# Tuning a minibinder against 3-isopropylmalate dehydratase

The target is 3-isopropylmalate dehydratase from Alphaproteobacteria, an enzyme of leucine biosynthesis. The binding site is a mostly helical surface toward its C-terminus, where hydrophobic side chains lie among charged ones.

Target sequence: MTEPFTRLTSRTLALPENNIDTDQIIPAKFLTTTDKEGLGRRCFYSWRFDEAGHETDHPLNKADMSVHRILVAGDNFGCGSSREHAPWALAAFGVGAVISTSFGDIFRSNALKNGLLPVEVPGDTLQRLMLHEGEEVTVDLEAEVLRFGNQEVAFETEPFARRCLLGGTDSLGALLSALPDIEAFEARREERG

Starting 63-residue binder: NEEEIREIAKQLFELIIKLERIGPDDVEAKELLKMKEMYVPNALEKHPEVRKIVEELMKEYYQ

Computed backbone of the complex, before any changes:
Amino acid sequence: MTEPFTRLTSRTLALPENNIDTDQIIPAKFLTTTDKEGLGRRCFYSWRFDEAGHETDHPLNKADMSVHRILVAGDNFGCGSSREHAPWALAAFGVGAVISTSFGDIFRSNALKNGLLPVEVPGDTLQRLMLHEGEEVTVDLEAEVLRFGNQEVAFETEPFARRCLLGGTDSLGALLSALPDIEAFEARREERG
Amino acid sequence: NEEEIREIAKQLFELIIKLERIGPDDVEAKELLKMKEMYVPNALEKHPEVRKIVEELMKEYYQ
């Protein structure tokens, strides 16, 4: 079991590039690593380190990931080849949620399975978040709303994945938690029938 | 521990039996049919120790 995800209140960090792919998130040369902590230090390696292995001036090297846990990214985040290591690296780096207008399909699924919440928002919402980088945002998975400033924006999460995240469980735990819903359905069917 | 695994398997077995009562074309039960068709098999695949007990319970029930 992992820790439940109900809401995350944190400051944002903007990565305005479109098409940030899984190789940019975690280069293929690190996919044979044995520990997830090492993956976190290598998240966005090609942006954060030069060829000699020294840190660059990239904002990700200067961010306090204890308070900047929400990425706001350009369109099509997590595109490219399938890499379950990408959400592992992001989570180990300190990211709890990524807000974008769209995600690579495989990345979205892998992120949800690993407790990293992809939040899809309309383009005008993304533009506002980019203009207000660094401000506090609340991602409320229980209510399925994003709150920032005086605004609330609805988002959707695949219902079973949401149940897993809210419960801090894998698919087995989420199924067991659904038994009352099945019983409620049965009761409604018997009343009509 | 084994006691916890057995209790989990019994609960999952109960859930499976309830889902088996739902017709495959029941339009009002789309989410429950997804549980039956996709999520139960995936959970059993990931938890072979639970799956073994569920399979034993299914054999006893179905005979």
């Amino acid at each position: 079991m992992t820790e439940p995800f109900t809401r995350l209140t944190s400051r944002t960090l903007a990565l305005p590039e479109n098409n940030i792919d899984t190789d940019q998130i975690i280069p293929a040369k690190f996919l044979t690593t044995t520990d997830k902590e090492g993956l976190g230090r290598r998240c966005f390696y090609s942006w954060r380190f030069d060829e000699a292995g020294h840190e660059t001036d990239h904002p990700l090297n200067k961010a306090d990931m204890s308070v900047h846990r929400i990425l706001v990214a350009g369109d099509n985040f997590g595109c490219g080849s399938s890499r379950e290591h990408a959400p592992w690296a992001l989570a180990a780096f300190g990211v709890g949620a990524v807000i974008s207008t769209s995600f690579g399909d495989i990345f979205r699924s892998n992120a949800l399975k690993n407790g990293l919440l992809p939040v899809e928002v309309p383009g005008d919402t993304l533009q506002r978040l980019m203009l207000h980088e660094g401000e506090e945002v609340t991602v409320d998975l229980e209510a399925e709303v994003l709150r920032f400033g005086n605004q609330e924006v609805a988002f959707e999460t695949e219902p079973f994945a949401r149940r897993c995240l809210l419960g801090g469980t894998d698919s087995l735990g989420a199924l067991l938690s659904a038994l009352p819903d099945i019983e409620a359905f049965e009761a409604r069917r018997e009343e009509r029938g | 521990n084994e006691e916890e695994i057995r209790e989990i398997a019994k609960q999952l077995f109960e859930l499976i039996i309830k889902l088996e009562r739902i017709g495959p074309d029941d339009v009002e039960a789309k989410e429950l049919l997804k549980m039956k068709e996709m999520y139960v098999p995936n959970a059993l695949e990931k938890h072979p120790e639970v799956r073994k007990i569920v399979e034993e319970l299914m054999k006893e029930y179905y005979q």

Binder helix 1 lays I8, L12, L15 and L19 along target L172, L175, L176 and I182, while helix 2 reaches from target F185 to F160 and S171. All structures and changes in binding described here are computed predictions, with no measurement to confirm them.

## 1. What does I22L+A43P do?

This variant is predicted to bind far worse than the start, which remains the running best. Originally, binder loop residue I22 grazes target F185, and A43 in helix 2 rests against target S171 and L172. The variant cannot be placed reliably on the target. Proline lacks the backbone NH that a helix uses for hydrogen bonding, so it may distort helix 2, though its effect is not isolated.

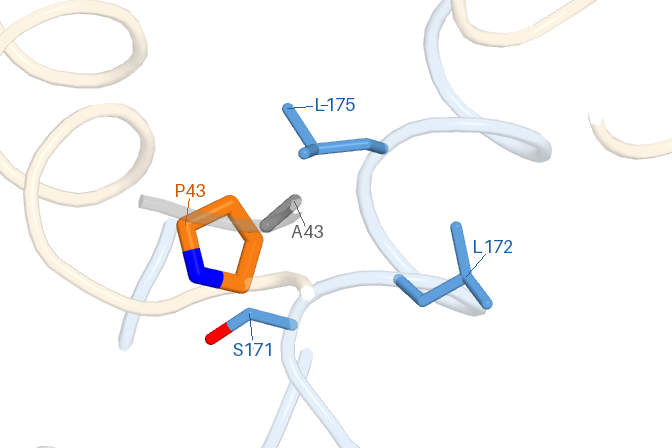
A43P beside target S171, L172 and L175, with the old side chain gray, the new one orange and target residues blue. These views use one predicted model apiece and draw its polar contacts as dashes; the discussion ignores those that don't recur across predictions.

## 2. How does K34S+N42F fare?

It outperforms the start in silico and becomes the running best. Both mutations sit in helix 2. N42 only brushes target S171, whereas F42 lies against S171 and K113, plausibly burying more surface with its ring. S34 lightly meets target E158 and F160, where K34 had no lasting contact. Elsewhere, binder E31 gains a salt bridge to target R163, while binder Y39 loses its hydrogen bond to E158.

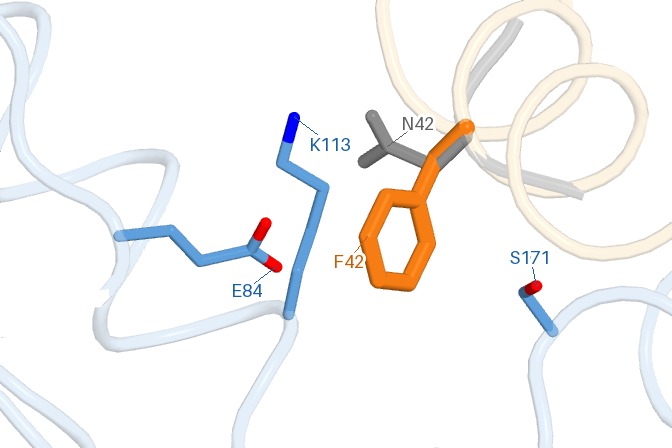
N42F near target E84, K113 and S171, with the old binder laid onto the new pose.

## 3. What comes of L32F+Y39W?

Predicted affinity is higher, and both helix 2 mutations are carried forward. L32 contacts only target F185, while F32 also reaches D181 and I182. W39 keeps tyrosine's contacts with target K113, F160 and A161, trades C164 and L175 for S171, and hydrogen-bonds to E158. The larger aromatics probably fill these patches more completely.

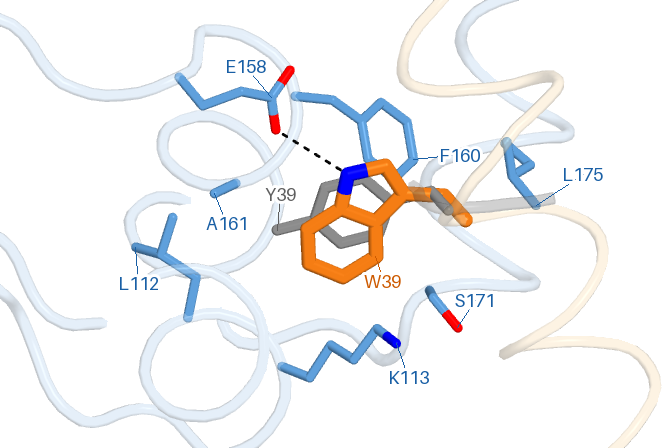
Y39W among target L112, K113, E158, F160, A161, S171 and L175.

## 4. What happens with D26E+E28D?

Predicted binding is about the same, so the running best stands. In the binder's loop, E26 preserves the salt bridge to target R189 and adds contact with F185. The shorter D28 loses the bridge to target R192, suggesting that this pairing is dispensable or its loss is offset.

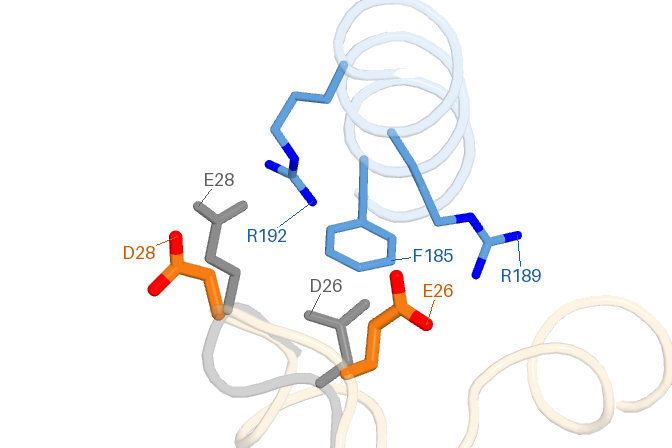
D26E and E28D with target F185, R189 and R192.

## 5. How does E28D+W39Y compare?

The variant is expected to be a weaker binder and is set aside. D28 again gives up the bridge to target R192. Y39 regains target L175 but loses S171 and the hydrogen bond to E158. Since E28D was tolerated alongside D26E, removing tryptophan is the likelier cause.

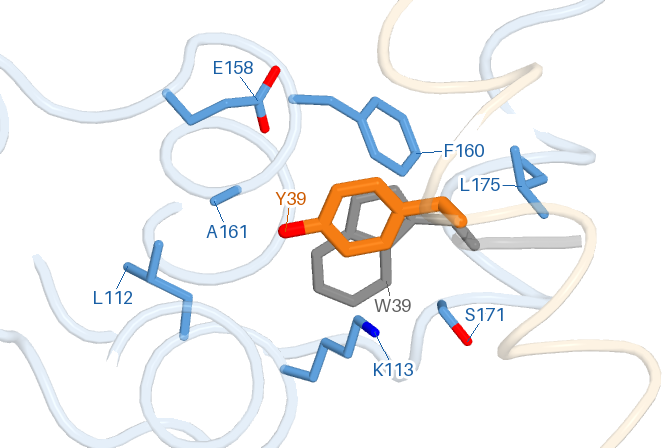
W39Y with target L112, K113, E158, F160, A161, S171 and L175.

## 6. What is the effect of Q11I+M35S?

Predicted affinity is far lower, and neither mutation is kept. In the running best, Q11 in helix 1 skims target L176, while M35 in helix 2 nestles among target F160, L175 and A178. The variant has no trustworthy bound arrangement. A small, polar serine would plausibly leave that hydrophobic patch unfilled, although Q11I may contribute.

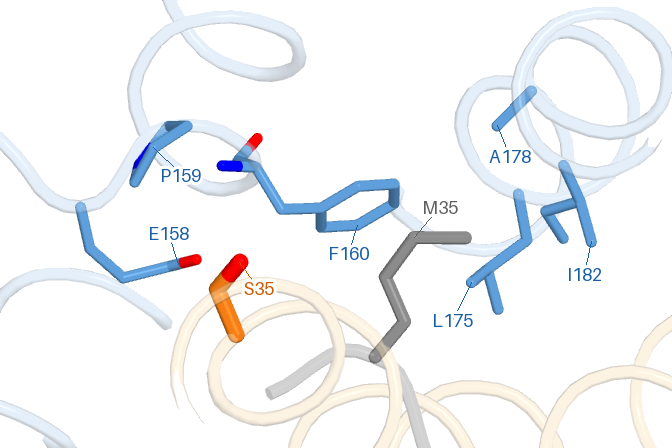
M35S near target F160, L175 and A178, with the variant laid onto the earlier design's pose.

## 7. Where does L12F+E31V lead?

It underperforms in silico by a wide margin and is dropped. In helix 1, F12 meets target L175 instead of L172, and binder I8 also loses L172. In helix 2, V31 retains target P159 but loses F160 and the salt bridge to R163. Disturbed packing, the missing charge or both could be responsible.

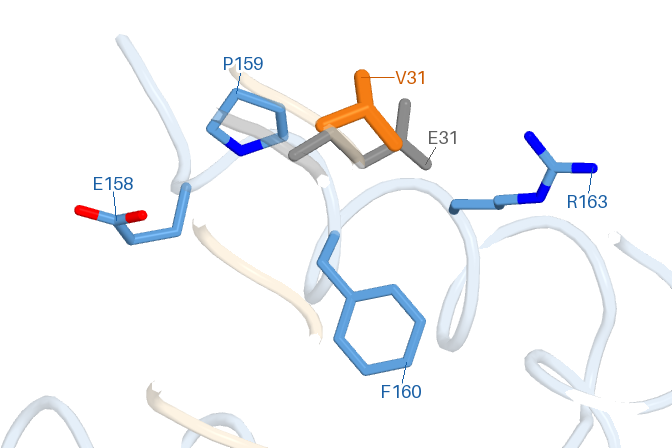
E31V beside target E158, P159, F160 and R163.

## 8. What does Q11L+V40W change?

This pair is predicted to bind worse, leaving the running best in place. L11 makes only glancing contact with target L176 and L179. In helix 2, V40 sits against target L175, yet the much larger W40 hardly engages it. The ring may fit poorly where valine does well.

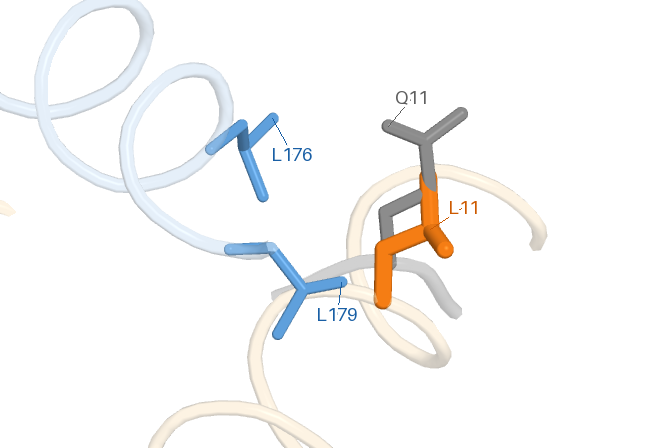
Q11L next to target L176 and L179.

## 9. How does I22Y+E31Q perform?

It roughly ties the running best in silico and is not adopted. Y22 maintains contact with target F185 and adds a hydrogen bond to E186. Q31 loses target P159, F160 and the R163 salt bridge. Either gain and loss cancel, or that bridge matters little.

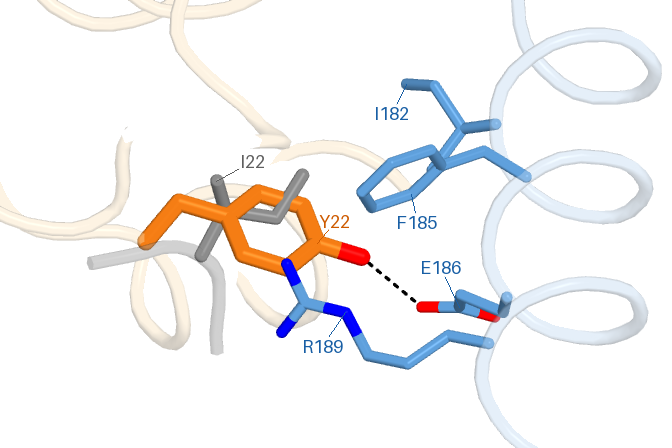
I22Y with target I182, F185, E186 and R189.

## 10. What about I22F+E28Q?

Predicted affinity is essentially unchanged, and the running best stays. F22 extends from target F185 to I182 and R189, while neutral Q28 exchanges the bridge to target R192 for contact with F185. Again, a variant with an aromatic at binder position 22 shows no net benefit.

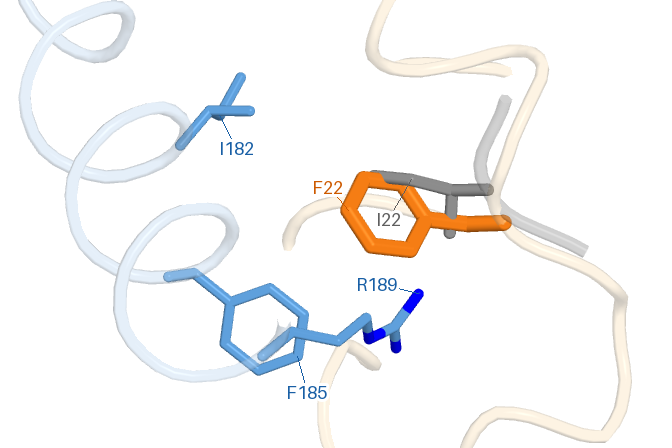
I22F beside target I182, F185 and R189.

## 11. What follows from E14I+S34A?

The result is expected to be a stronger binder and becomes the running best. E14 in helix 1 sits near target E183, another negative charge. Isoleucine, which just brushes target L179, probably relieves that repulsion. A34 stays against target E158 without serine's hydrogen bond, and alanine may help stabilize helix 2. Either mutation could account for the gain.

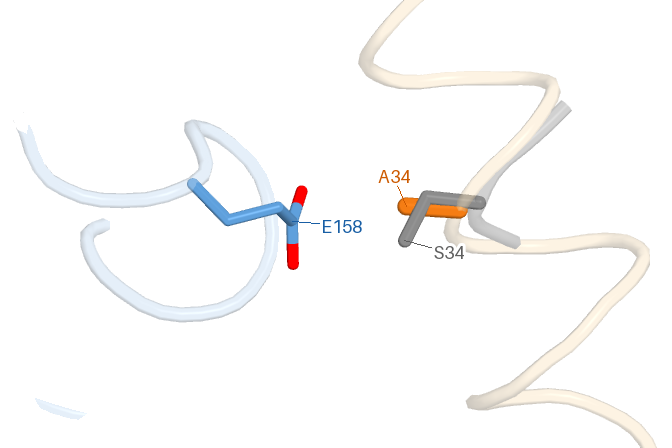
S34A next to target E158.

## 12. How does I8E+L15Y turn out?

Predicted affinity is lower, so both helix 1 mutations are discarded. E8 keeps target L176 but loses L172, and a charge likely suits those leucines poorly. Y15 adds contacts with target A178 and I182, including a hydrogen bond to the A178 backbone. Binder M35 loses A178, however, hinting that tyrosine gains at its neighbor's expense.

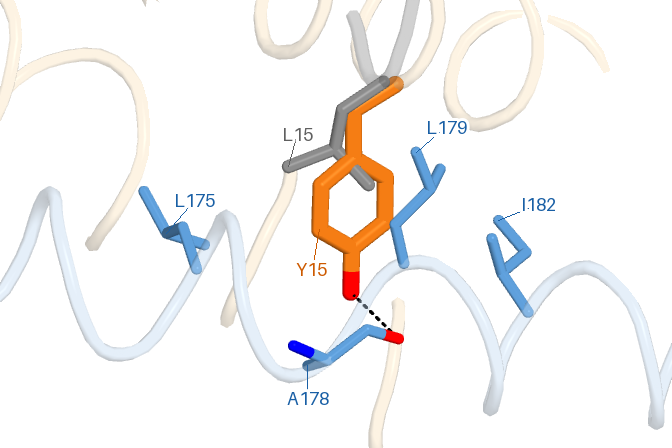
L15Y among target L175, A178, L179 and I182.

## 13. What does D26T+E28Q bring?

The variant underperforms in silico and is not retained. Both new loop residues lean on target F185, and Q28 hydrogen-bonds to R188, but T26 cannot form the salt bridge to R189. Because E28Q was tolerated alongside I22F, and the variant containing D26E held level, the lost charge at binder position 26 is the likelier explanation.

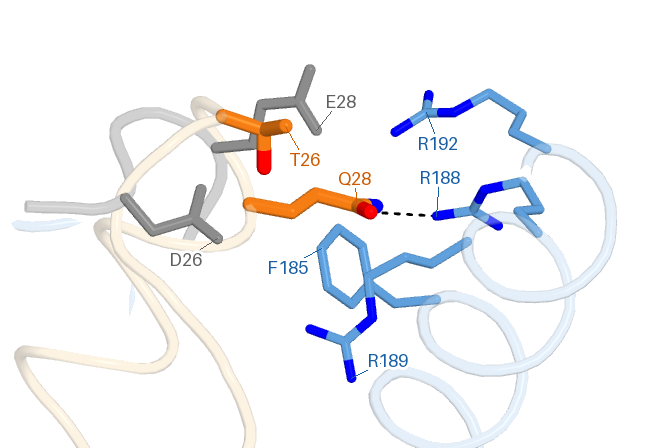
D26T and E28Q with target F185, R188, R189 and R192.

## 14. What results from E28Q+A43W?

Binding is predicted to be much worse, and the running best holds. Binder position 28 remains marginal to the interface. W43 contacts target L172 as alanine did, but binder H47 loses L172 and binder I8 loses target L176. Although binder Q11 and L12 gain contacts, the reshuffling suggests that tryptophan's bulk shifts how the helices sit.

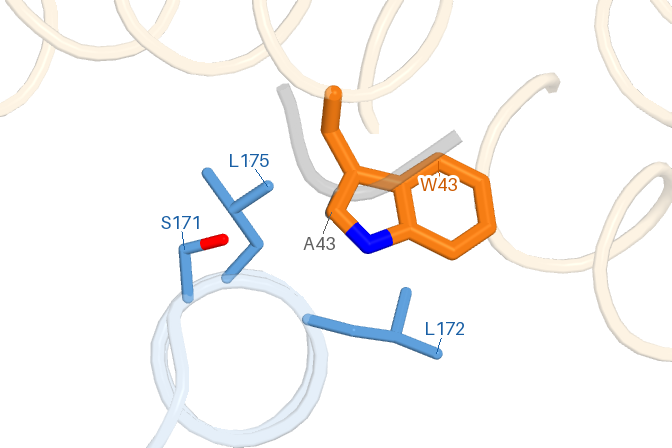
A43W beside target S171, L172 and L175.

## 15. How does D26N+M38F do?

It is expected to be a far weaker binder and is rejected. Neutral N26 loses the bridge to target R189, as T26 did. In helix 2, F38 meets the same target residues as methionine, S109 and K113, while binder L15 loses target L179. The missing charge may contribute, but the contacts do not fully explain so large a drop.

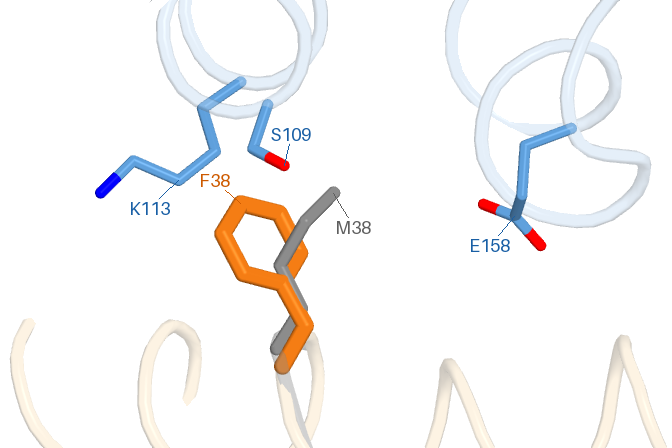
M38F near target S109, K113 and E158.

## What does this target want from a binder?

The best design is variant 11, carrying E14I+L32F+K34A+Y39W+N42F relative to the start. It is predicted to bind far better than the start, with a confidently modelled interface.

Final sequence: NEEEIREIAKQLFILIIKLERIGPDDVEAKEFLAMKEMWVPFALEKHPEVRKIVEELMKEYYQ

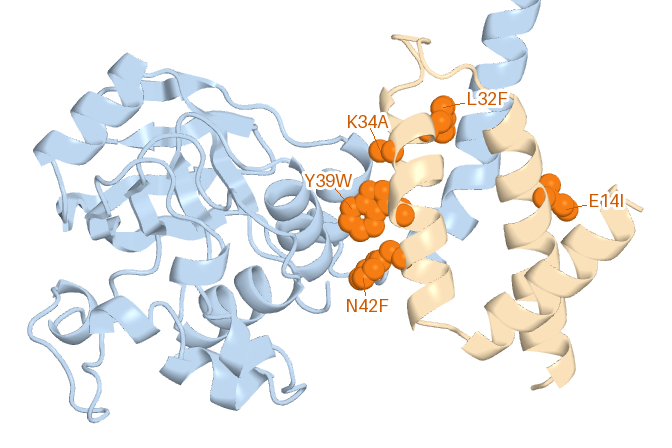
The final complex, with the target pale blue, the binder pale orange and side chains that differ from the start as orange spheres.

Because mutations came in pairs, individual preferences are inferences. The predictions favor an aliphatic center: binder I8, L15, L19, M35 and V40 over the target's hydrophobic strip from L172 to I182. Around it, they favor aromatics, with F32 against target F185, F42 against target K113, and W39 on target F160 within hydrogen-bonding reach of E158.

At the rim, they favor an acidic residue at binder position 26 facing target R189, an uncharged one at 14 near target E183, and a small one at 34. Binder K18 and E31 pair with target E186 and R163, though neither bridge is shown to be essential. Binder positions 22 and 28 appear more permissive.

The predictions argue against proline or bulk at binder position 43, a small polar residue at 35 and a negative charge at 8. Variants placing aromatics at 12, 15, 38 or 40 also fare worse, so a larger side chain seems useful only where the target leaves room for it.